# Designing a nanobody against Cmr5

The target is the CRISPR type III-B/RAMP module-associated protein Cmr5.

Target sequence: MEPYNLIKESIELYDRIYRSIISKLQDEKKVSNLESSLRARSREMPSLIQEIGLIGALSYCFSKGSEYEEIIKIIEGESNKDKIKEYAKKTDAGYSIYLYILLNAINHTKLLQVEINKPYEAIKQLSINLNKTRIIERMIFPYLLQIKRLCEASLRSGEEV

Starting nanobody, with each chain numbered sequentially: QVQLQESGGGLVQAGGSLRLSCTTSGLGNNVVYYSWFRQAPGEEREFVGAIYGLSGSTDYADSVKGRFTISRDNAKNTFYLQMNSLKTEDTAVYYCAARGFRTAGTPNPKTYWGQGTQVTVSS

The predicted pose of the binder on its target:
């Protein structure tokens, strides 16, 4: 079996998110709600998964976020300054971006394949594959900790002292 | 102290090429990305392209993709914007920028900017 490197995959995913959205919001004087929200989610989600499980965390992000389909279009498609500026104002954008992170992390384990644009179907797949879901939870923990560290090092927060 | 300085701007005919340089000091290797922005008179500053310190990946605005290339020379602490097939609408002040990782004792990472260099494309 070829080894796979979940840490490498997490860095590449974060880089894609950063290039597609964050780097385009470079206003040195004002921290976007999107940037702050994603940083906050990256800090809270690893422990939330430990408390309520991966299915619970996915459901939480799915319920709290909006515009998920538009967010993945931006990350995986053409950048649009006006659309990015619109989503920069949304306080719930970090939940949608984190949902995207979780779905990609699941796929990077190669234990289960989910469709990134169908989060409800992904939750359903995990719910009927509970043994794999428990393994995936443990496997992605280092992945999500790396995302947290990258977010803490590279994203701004509006809650500064 | 971090400093960024652009050079290589000037007047060029449409269809021509120009290479901008940005020399950095005080940053070391602690950089999220290096980037170029531009601002035409009366317009908002717009993203041109970036090269990421973590992955080495590049990204470009649609308006310049295929014509402009960003590269870096770590030995010279310099990164470049190679501009080919220039158009009159590329006329602008070009700024280099670099986003550093957050440092100890600060709440947020910081973006450093150069002073700008004028590029004028004549028809």
């Amino acid at each position: 079996m070829e080894p796979y490197n979940l840490i490498k995959e997490s860095i590449e995913l974060y880089d894609r998110i950063y290039r597609s959205i964050i780097s385009k919001l470079q206003d040195e004087k004002k921290v976007s709600n999107l940037e702050s929200s994603l940083r906050a989610r990256s800090r809270e989600m690893p422990s939330l998964i430990q408390e309520i499980g991966l299915i619970g965390a996915l459901s939480y992000c799915f319920s709290k976020g909006s515009e998920y389909e538009e967010i993945i279009k931006i990350i995986e498609g053409e950048s649009n300054k006006d659309k990015i500026k619109e989503y920069a104002k949304k306080t719930d954008a970090g939940y949608s971006i984190y949902l995207y992170i979780l779905l990609n992390a699941i796929n990077h384990t190669k234990l289960l394949q989910v469709e990134i644009n169908k989060p409800y179907e992904a939750i359903k797949q995990l719910s009927i594959n509970l043994n794999k879901t428990r393994i995936i939870e443990r496997m992605i923990f280092p992945y999500l900790l790396q995302i947290k560290r990258l977010c803490e090092a590279s994203l701004r927060s509006g809650e500064e002292v | 102290q971090v400093q960024l300085q652009e050079s290589g701007g000037g007047l060029v005919q449409a269809g021509g090429s120009l290479r901008l340089s940005c020399t950095t000091s005080g940053l070391g290797n602690n950089v999220v990305y290096y980037s170029w922005f531009r601002q035409a008179p009366g317009e908002e500053r717009e993203f041109v392209g970036a090269i990421y310190g973590l992955s080495g990946s590049t990204d470009y605005a649609d308006s310049v993709k295929g014509r402009f290339t960003i590269s870096r020379d770590n030995a010279k602490n310099t990164f470049y914007l190679q501009m080919n097939s220039l158009k009159t609408e590329d006329t602008a002040v070009y700024y280099c920028a670099a986003r550093g990782f957050r440092t100890a004792g600060t709440p947020n990472p910081k973006t450093y900017w150069g002073q700008g260099t004028q590029v004028t494309v004549s028809s």

All structures and binding effects described here are computed, not measured.

## Trial 1: Y33G

True or false: the Y33G variant is predicted to outperform the starting design. True, and by a wide margin.

In the binder's CDR1 loop, Tyr33 lies against target Tyr18 and Gln26 and hydrogen-bonds to the latter. Glycine makes no lasting contact, and two hydrogen bonds elsewhere disappear. However, binder Phe47 now meets target Ser23, binder Trp113 meets Gln26, and the binder's Thr58 backbone bonds to target Arg19. Removing the ring may let the surrounding surface fit better. This variant becomes the template, the best design so far, on which further changes are made.

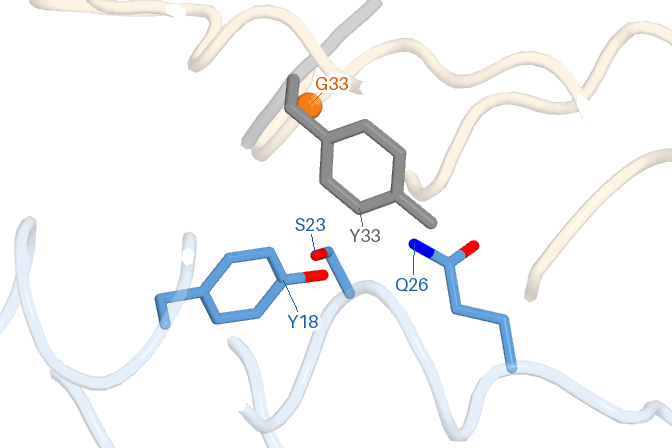
Y33G near target Tyr18, Ser23 and Gln26; close-ups show the old side chain in gray, the new in orange and target residues in blue. Only one of the repeated predictions is pictured each time, with dashes for its possible hydrogen bonds; the text counts only contacts that most of the models share.

## Trial 2: T111V

If the template acquires T111V, which way does predicted binding move? Probably nowhere.

Thr111 in CDR3 hydrogen-bonds to target Gln26. Valine lacks the hydroxyl, but still touches Gln26 and reaches target Arg156, so added packing may offset the lost bond. The template keeps threonine.

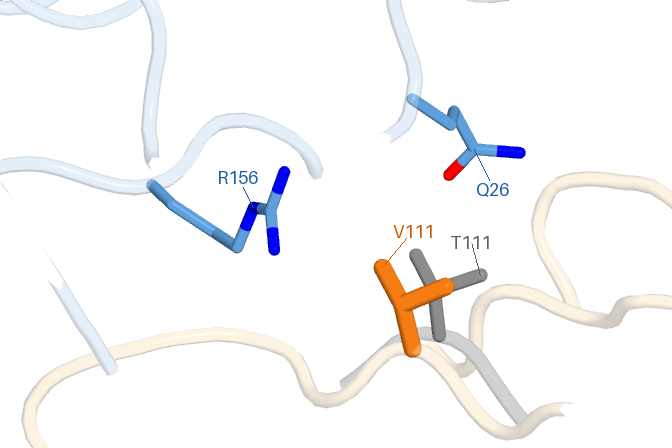
T111V beside target Gln26 and Arg156.

## Trial 3: D59Y/R99P

Does D59Y/R99P raise, lower or preserve predicted binding? It lowers it sharply, and both changes are dropped.

Asp59 in CDR2 forms salt bridges with target Lys24 and Lys81, while Arg99 in CDR3 pairs with target Glu35. The variant cannot be placed reliably on the target. Losing both charges is a plausible cause, and proline may also distort the loop, but the effects cannot be separated.

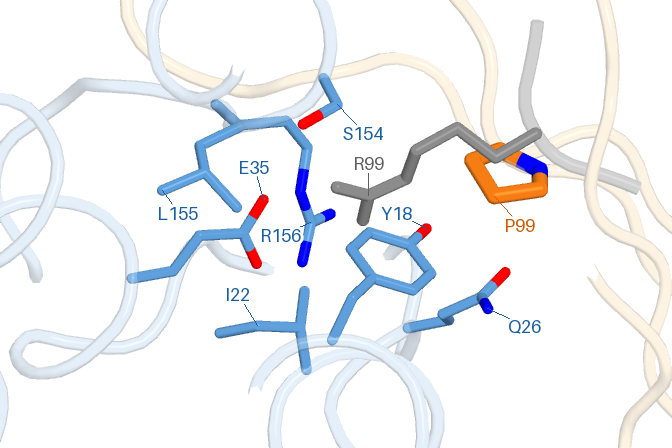
R99P laid onto the template's pose, near target Tyr18, Glu35 and Ser154.

## Trial 4: R102Y

Is R102Y expected to weaken the interaction? Yes, severely, so arginine stays.

Arg102 in CDR3 hydrogen-bonds to the backbone of target Glu152, rests on target Ala153 and pairs with it backbone to backbone. With tyrosine, no dependable binding arrangement emerges. A rigid aromatic ring may fit poorly here.

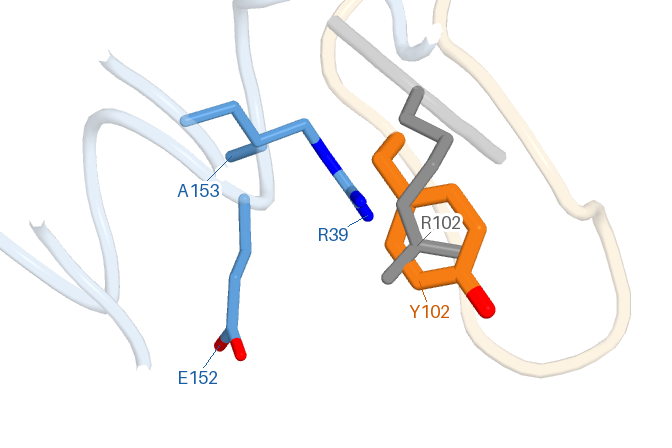
R102Y with target Arg39, Glu152 and Ala153.

## Trial 5: A97N/P109Y

Is A97N/P109Y harmful or helpful to the modelled complex? Very harmful, and the template is unchanged.

Both positions belong to CDR3. Ala97 has no persistent target contact, whereas Pro109 nestles against target Ser154, Leu155 and Arg156. The variant's placement is uncertain. Tyrosine could disrupt that fit, or asparagine could disturb the loop's base.

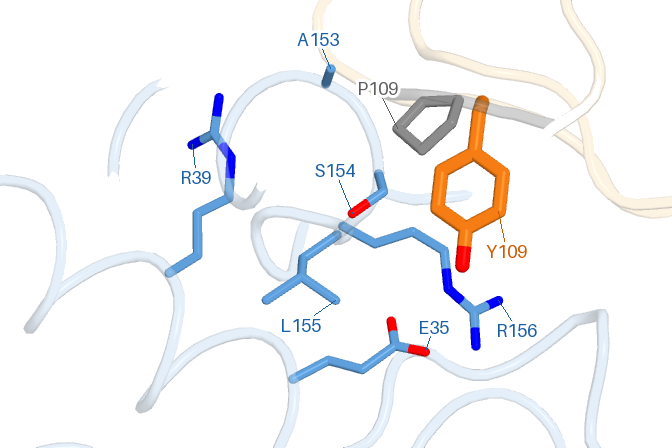
P109Y near target Ser154, Leu155 and Arg156.

## Trial 6: R102E

True or false: R102E is predicted to bind better than the template. False, it does far worse and is discarded.

Binder Arg102 sits near the similarly charged target Arg39, so glutamate looks attractive on paper. Yet the variant finds no convincing position on the target. The contacts do not explain why, and a single neighboring charge is a poor guide here.

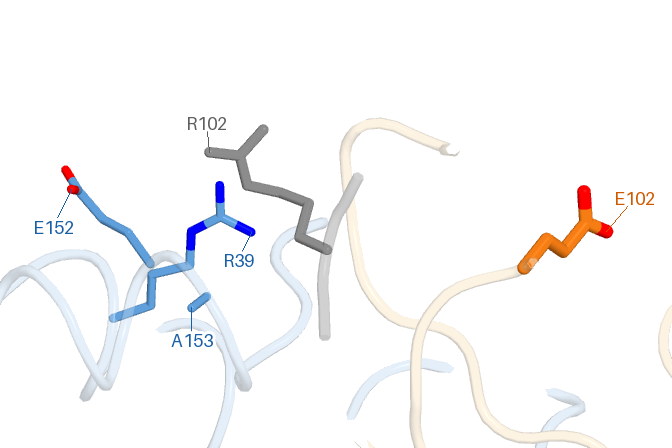
R102E laid onto the template's pose, beside target Arg39, Glu152 and Ala153.

## Trial 7: P109V

Suppose the template takes on P109V: where does computed binding go? Downward, most likely, so proline remains.

Valine touches the same target residues as proline, Ser154 through Arg156. Other contacts shift, with some gained but binder Phe47 leaving target Ser23 and binder Asp59 leaving target Arg19. Proline's ring restricts the backbone, so its value may lie in shaping CDR3.

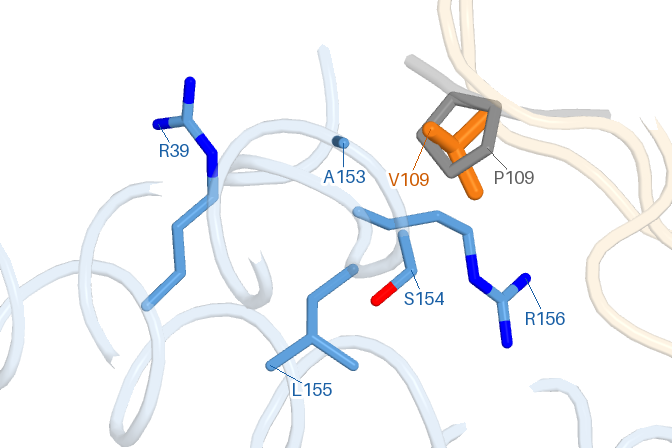
P109V against target Ser154, Leu155 and Arg156.

## Trial 8: S55T/T111I

Is S55T/T111I predicted to raise, lower or preserve binding? It raises it, and both changes enter the template.

In CDR2, Thr55 keeps serine's hydrogen bond to target Asp15 and adds packing against it. Binder Ile111 gives up the bond to target Gln26 but lies against both Gln26 and Arg156. Binder Ser35 now bonds to Gln26, and binder Arg99 to target Tyr18. Extra nonpolar surface may help, though valine at 111 makes similar contacts without benefit, and neither change can be credited alone.

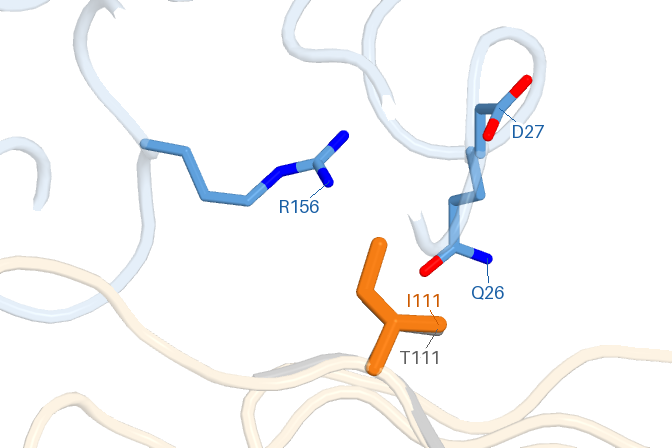
T111I beside target Gln26, Asp27 and Arg156.

## Trial 9: R99S

Does R99S weaken the modelled interaction? Yes, greatly, and it is not kept.

Binder Arg99 engages target Tyr18, bonds to the Ser154 backbone and forms a salt bridge with Glu35. Serine replaces all this with a hydrogen bond to target Gln26. It probably lacks both the reach and the charge this site favors.

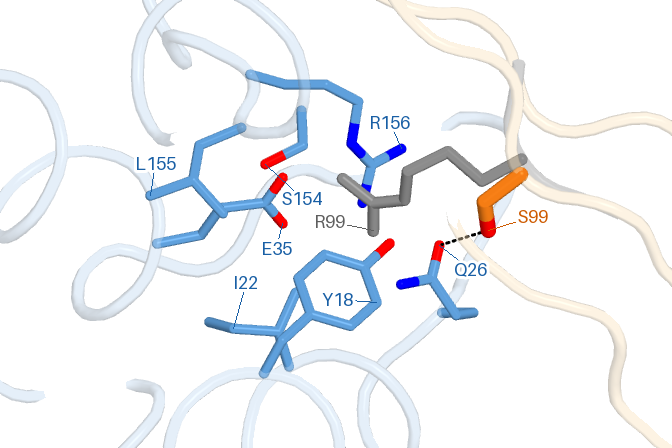
R99S among target Tyr18, Gln26, Glu35 and Ser154.

## Trial 10: Y52M

Does Y52M harm or help the predicted complex? It helps, and methionine joins the template.

Tyr52 in CDR2 touches target Asp15, Tyr18 and Arg19; methionine retains the latter two. Although some hydrogen bonds elsewhere go, binder Arg99 gains bonds to target Gln26 and the Leu25 backbone, and binder Ile111 reaches target Glu28. A flexible, nonpolar side chain may settle more easily against this target helix.

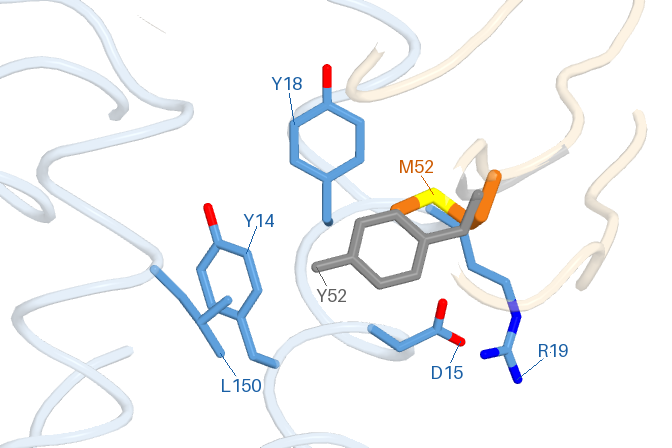
Y52M near target Asp15, Tyr18 and Arg19.

## Trial 11: R102I

True or false: R102I beats the template in computed binding. False, the two roughly tie, and arginine is retained.

Isoleucine loses the bond to target Glu152 and removes the like-charge pairing with target Arg39, while preserving the packing and backbone bond with Ala153. Positive charge therefore seems dispensable. Given the tyrosine and glutamate results, what matters may be a side chain compatible with that backbone pairing.

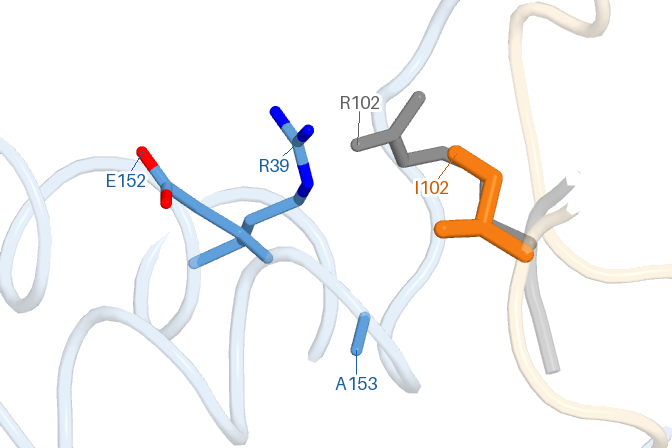
R102I with target Arg39, Glu152 and Ala153.

## Trial 12: F101Y

With F101Y in the template, which direction is binding expected to take? It probably stays flat.

Either ring at this CDR3 position rests on target Ala153 and Ser154. The added hydroxyl finds no evident partner, and the change is not adopted.

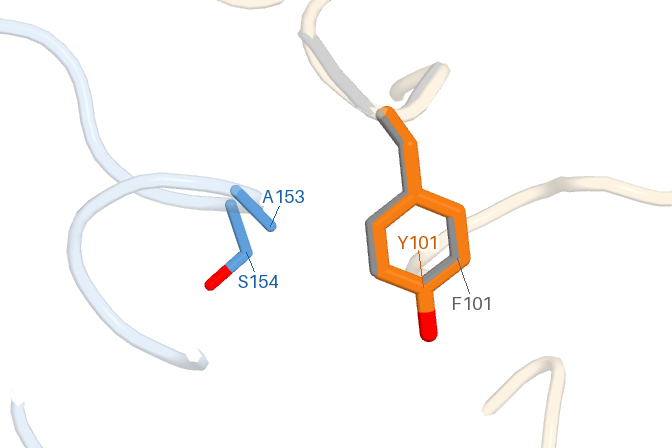
F101Y against target Ala153 and Ser154.

## Trial 13: T58E

Does T58E increase, reduce or preserve computed binding? It preserves it.

Thr58 in CDR2 only grazes target Arg19, as does glutamate. No salt bridge forms despite the opposite charges, suggesting a peripheral side chain. The template stays as it is.

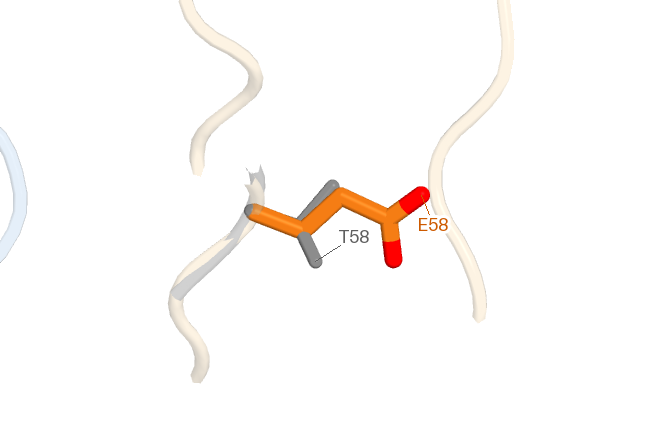
T58E, with no target residue near enough to be drawn.

## Trial 14: F101L

Is F101L predicted to loosen the interaction? No, it is essentially unaffected, and phenylalanine stays.

Leucine keeps the contact with target Ala153 but loses Ser154. Together with the tyrosine result, this suggests that position 101 can pack adequately without an aromatic ring.

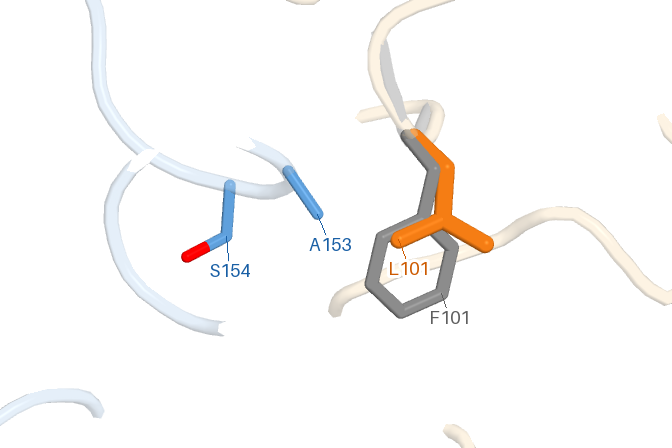
F101L beside target Ala153 and Ser154.

## Trial 15: R99Q

Is R99Q harmful or helpful to predicted binding? Strongly harmful, so it is set aside.

Glutamine still touches and hydrogen-bonds to target Tyr18, but loses the Glu35 salt bridge and the bonds to target Leu25, Gln26 and Ser154. Holding Tyr18 alone appears insufficient.

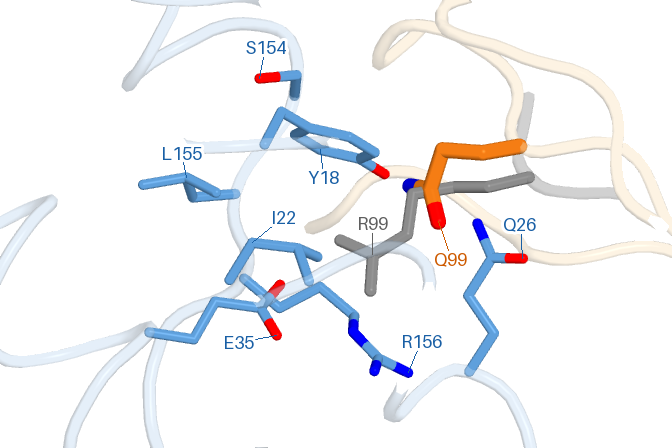
R99Q among target Tyr18, Gln26, Glu35 and Ser154.

## Trial 16: N108L/P109Y

True or false: N108L/P109Y is expected to outperform the template. False, it underperforms, and neither change is kept.

Asn108 in CDR3 hydrogen-bonds to target Arg39 and the Ser157 backbone; leucine makes no stable contact. Binder Tyr109 keeps target Ser154 and Arg156 but loses Leu155. New contacts, including a salt bridge from binder Arg102 to target Glu160, apparently fail to compensate. Either change could be responsible.

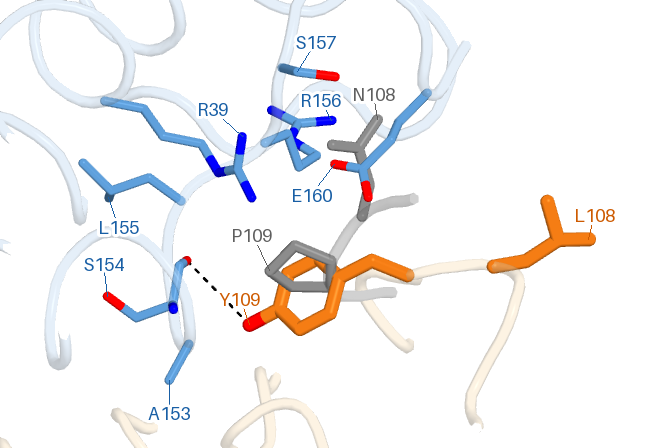
N108L/P109Y near target Arg39, Ser154, Arg156, Ser157 and Glu160.

## Trial 17: R99K

If the template acquires R99K, which way does modelled binding move? Most likely down, so arginine remains.

Lysine retains the salt bridge to target Glu35 and the bonds to Tyr18 and Ser154, but loses those to Leu25 and Gln26, along with packing against Tyr18. The setback is smaller than with serine or glutamine. Charge thus seems to supply part of the benefit, with arginine's broad, hydrogen-bonding tip adding more.

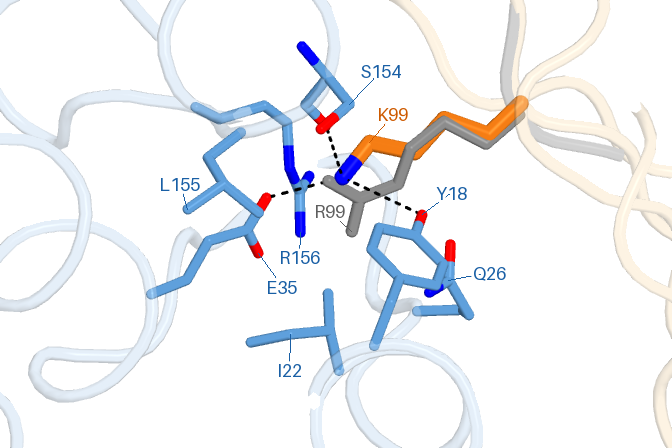
R99K among target Tyr18, Glu35, Ser154 and Arg156.

## The design with Y33G/Y52M/S55T/T111I

The best design overall comes from trial 10. It has a confidently modelled interface and is predicted to bind far better than the starting nanobody.

Final sequence: QVQLQESGGGLVQAGGSLRLSCTTSGLGNNVVGYSWFRQAPGEEREFVGAIMGLTGSTDYADSVKGRFTISRDNAKNTFYLQMNSLKTEDTAVYYCAARGFRTAGTPNPKIYWGQGTQVTVSS

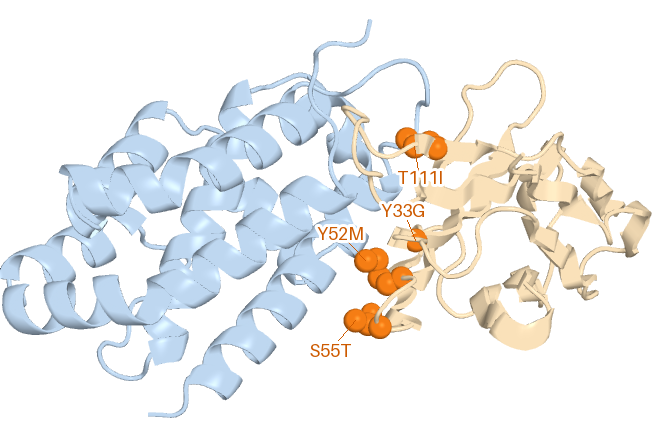
The whole final complex, with the target in pale blue, the binder in pale orange and side chains that differ from the start as orange spheres.

## What Cmr5 wants from a binder

The predictions favor arginine at binder position 99, linking target Glu35, Tyr18, Gln26 and nearby backbone. Against the target stretch from Glu152 to Ser157, they favor binder Pro109 and either arginine or isoleucine at 102, while 101 accepts phenylalanine, tyrosine or leucine. Binder Asp59 and Asn108 make polar contacts that look worth keeping, although neither is tested alone.

Around target Asp15, Tyr18, Arg19 and Gln26, the predictions prefer binder Gly33 and Met52 to tyrosines, and favor Thr55 with Ile111 as a pair. They advise against replacing Arg99, especially with a neutral residue, giving up Pro109, or placing tyrosine or glutamate at 102.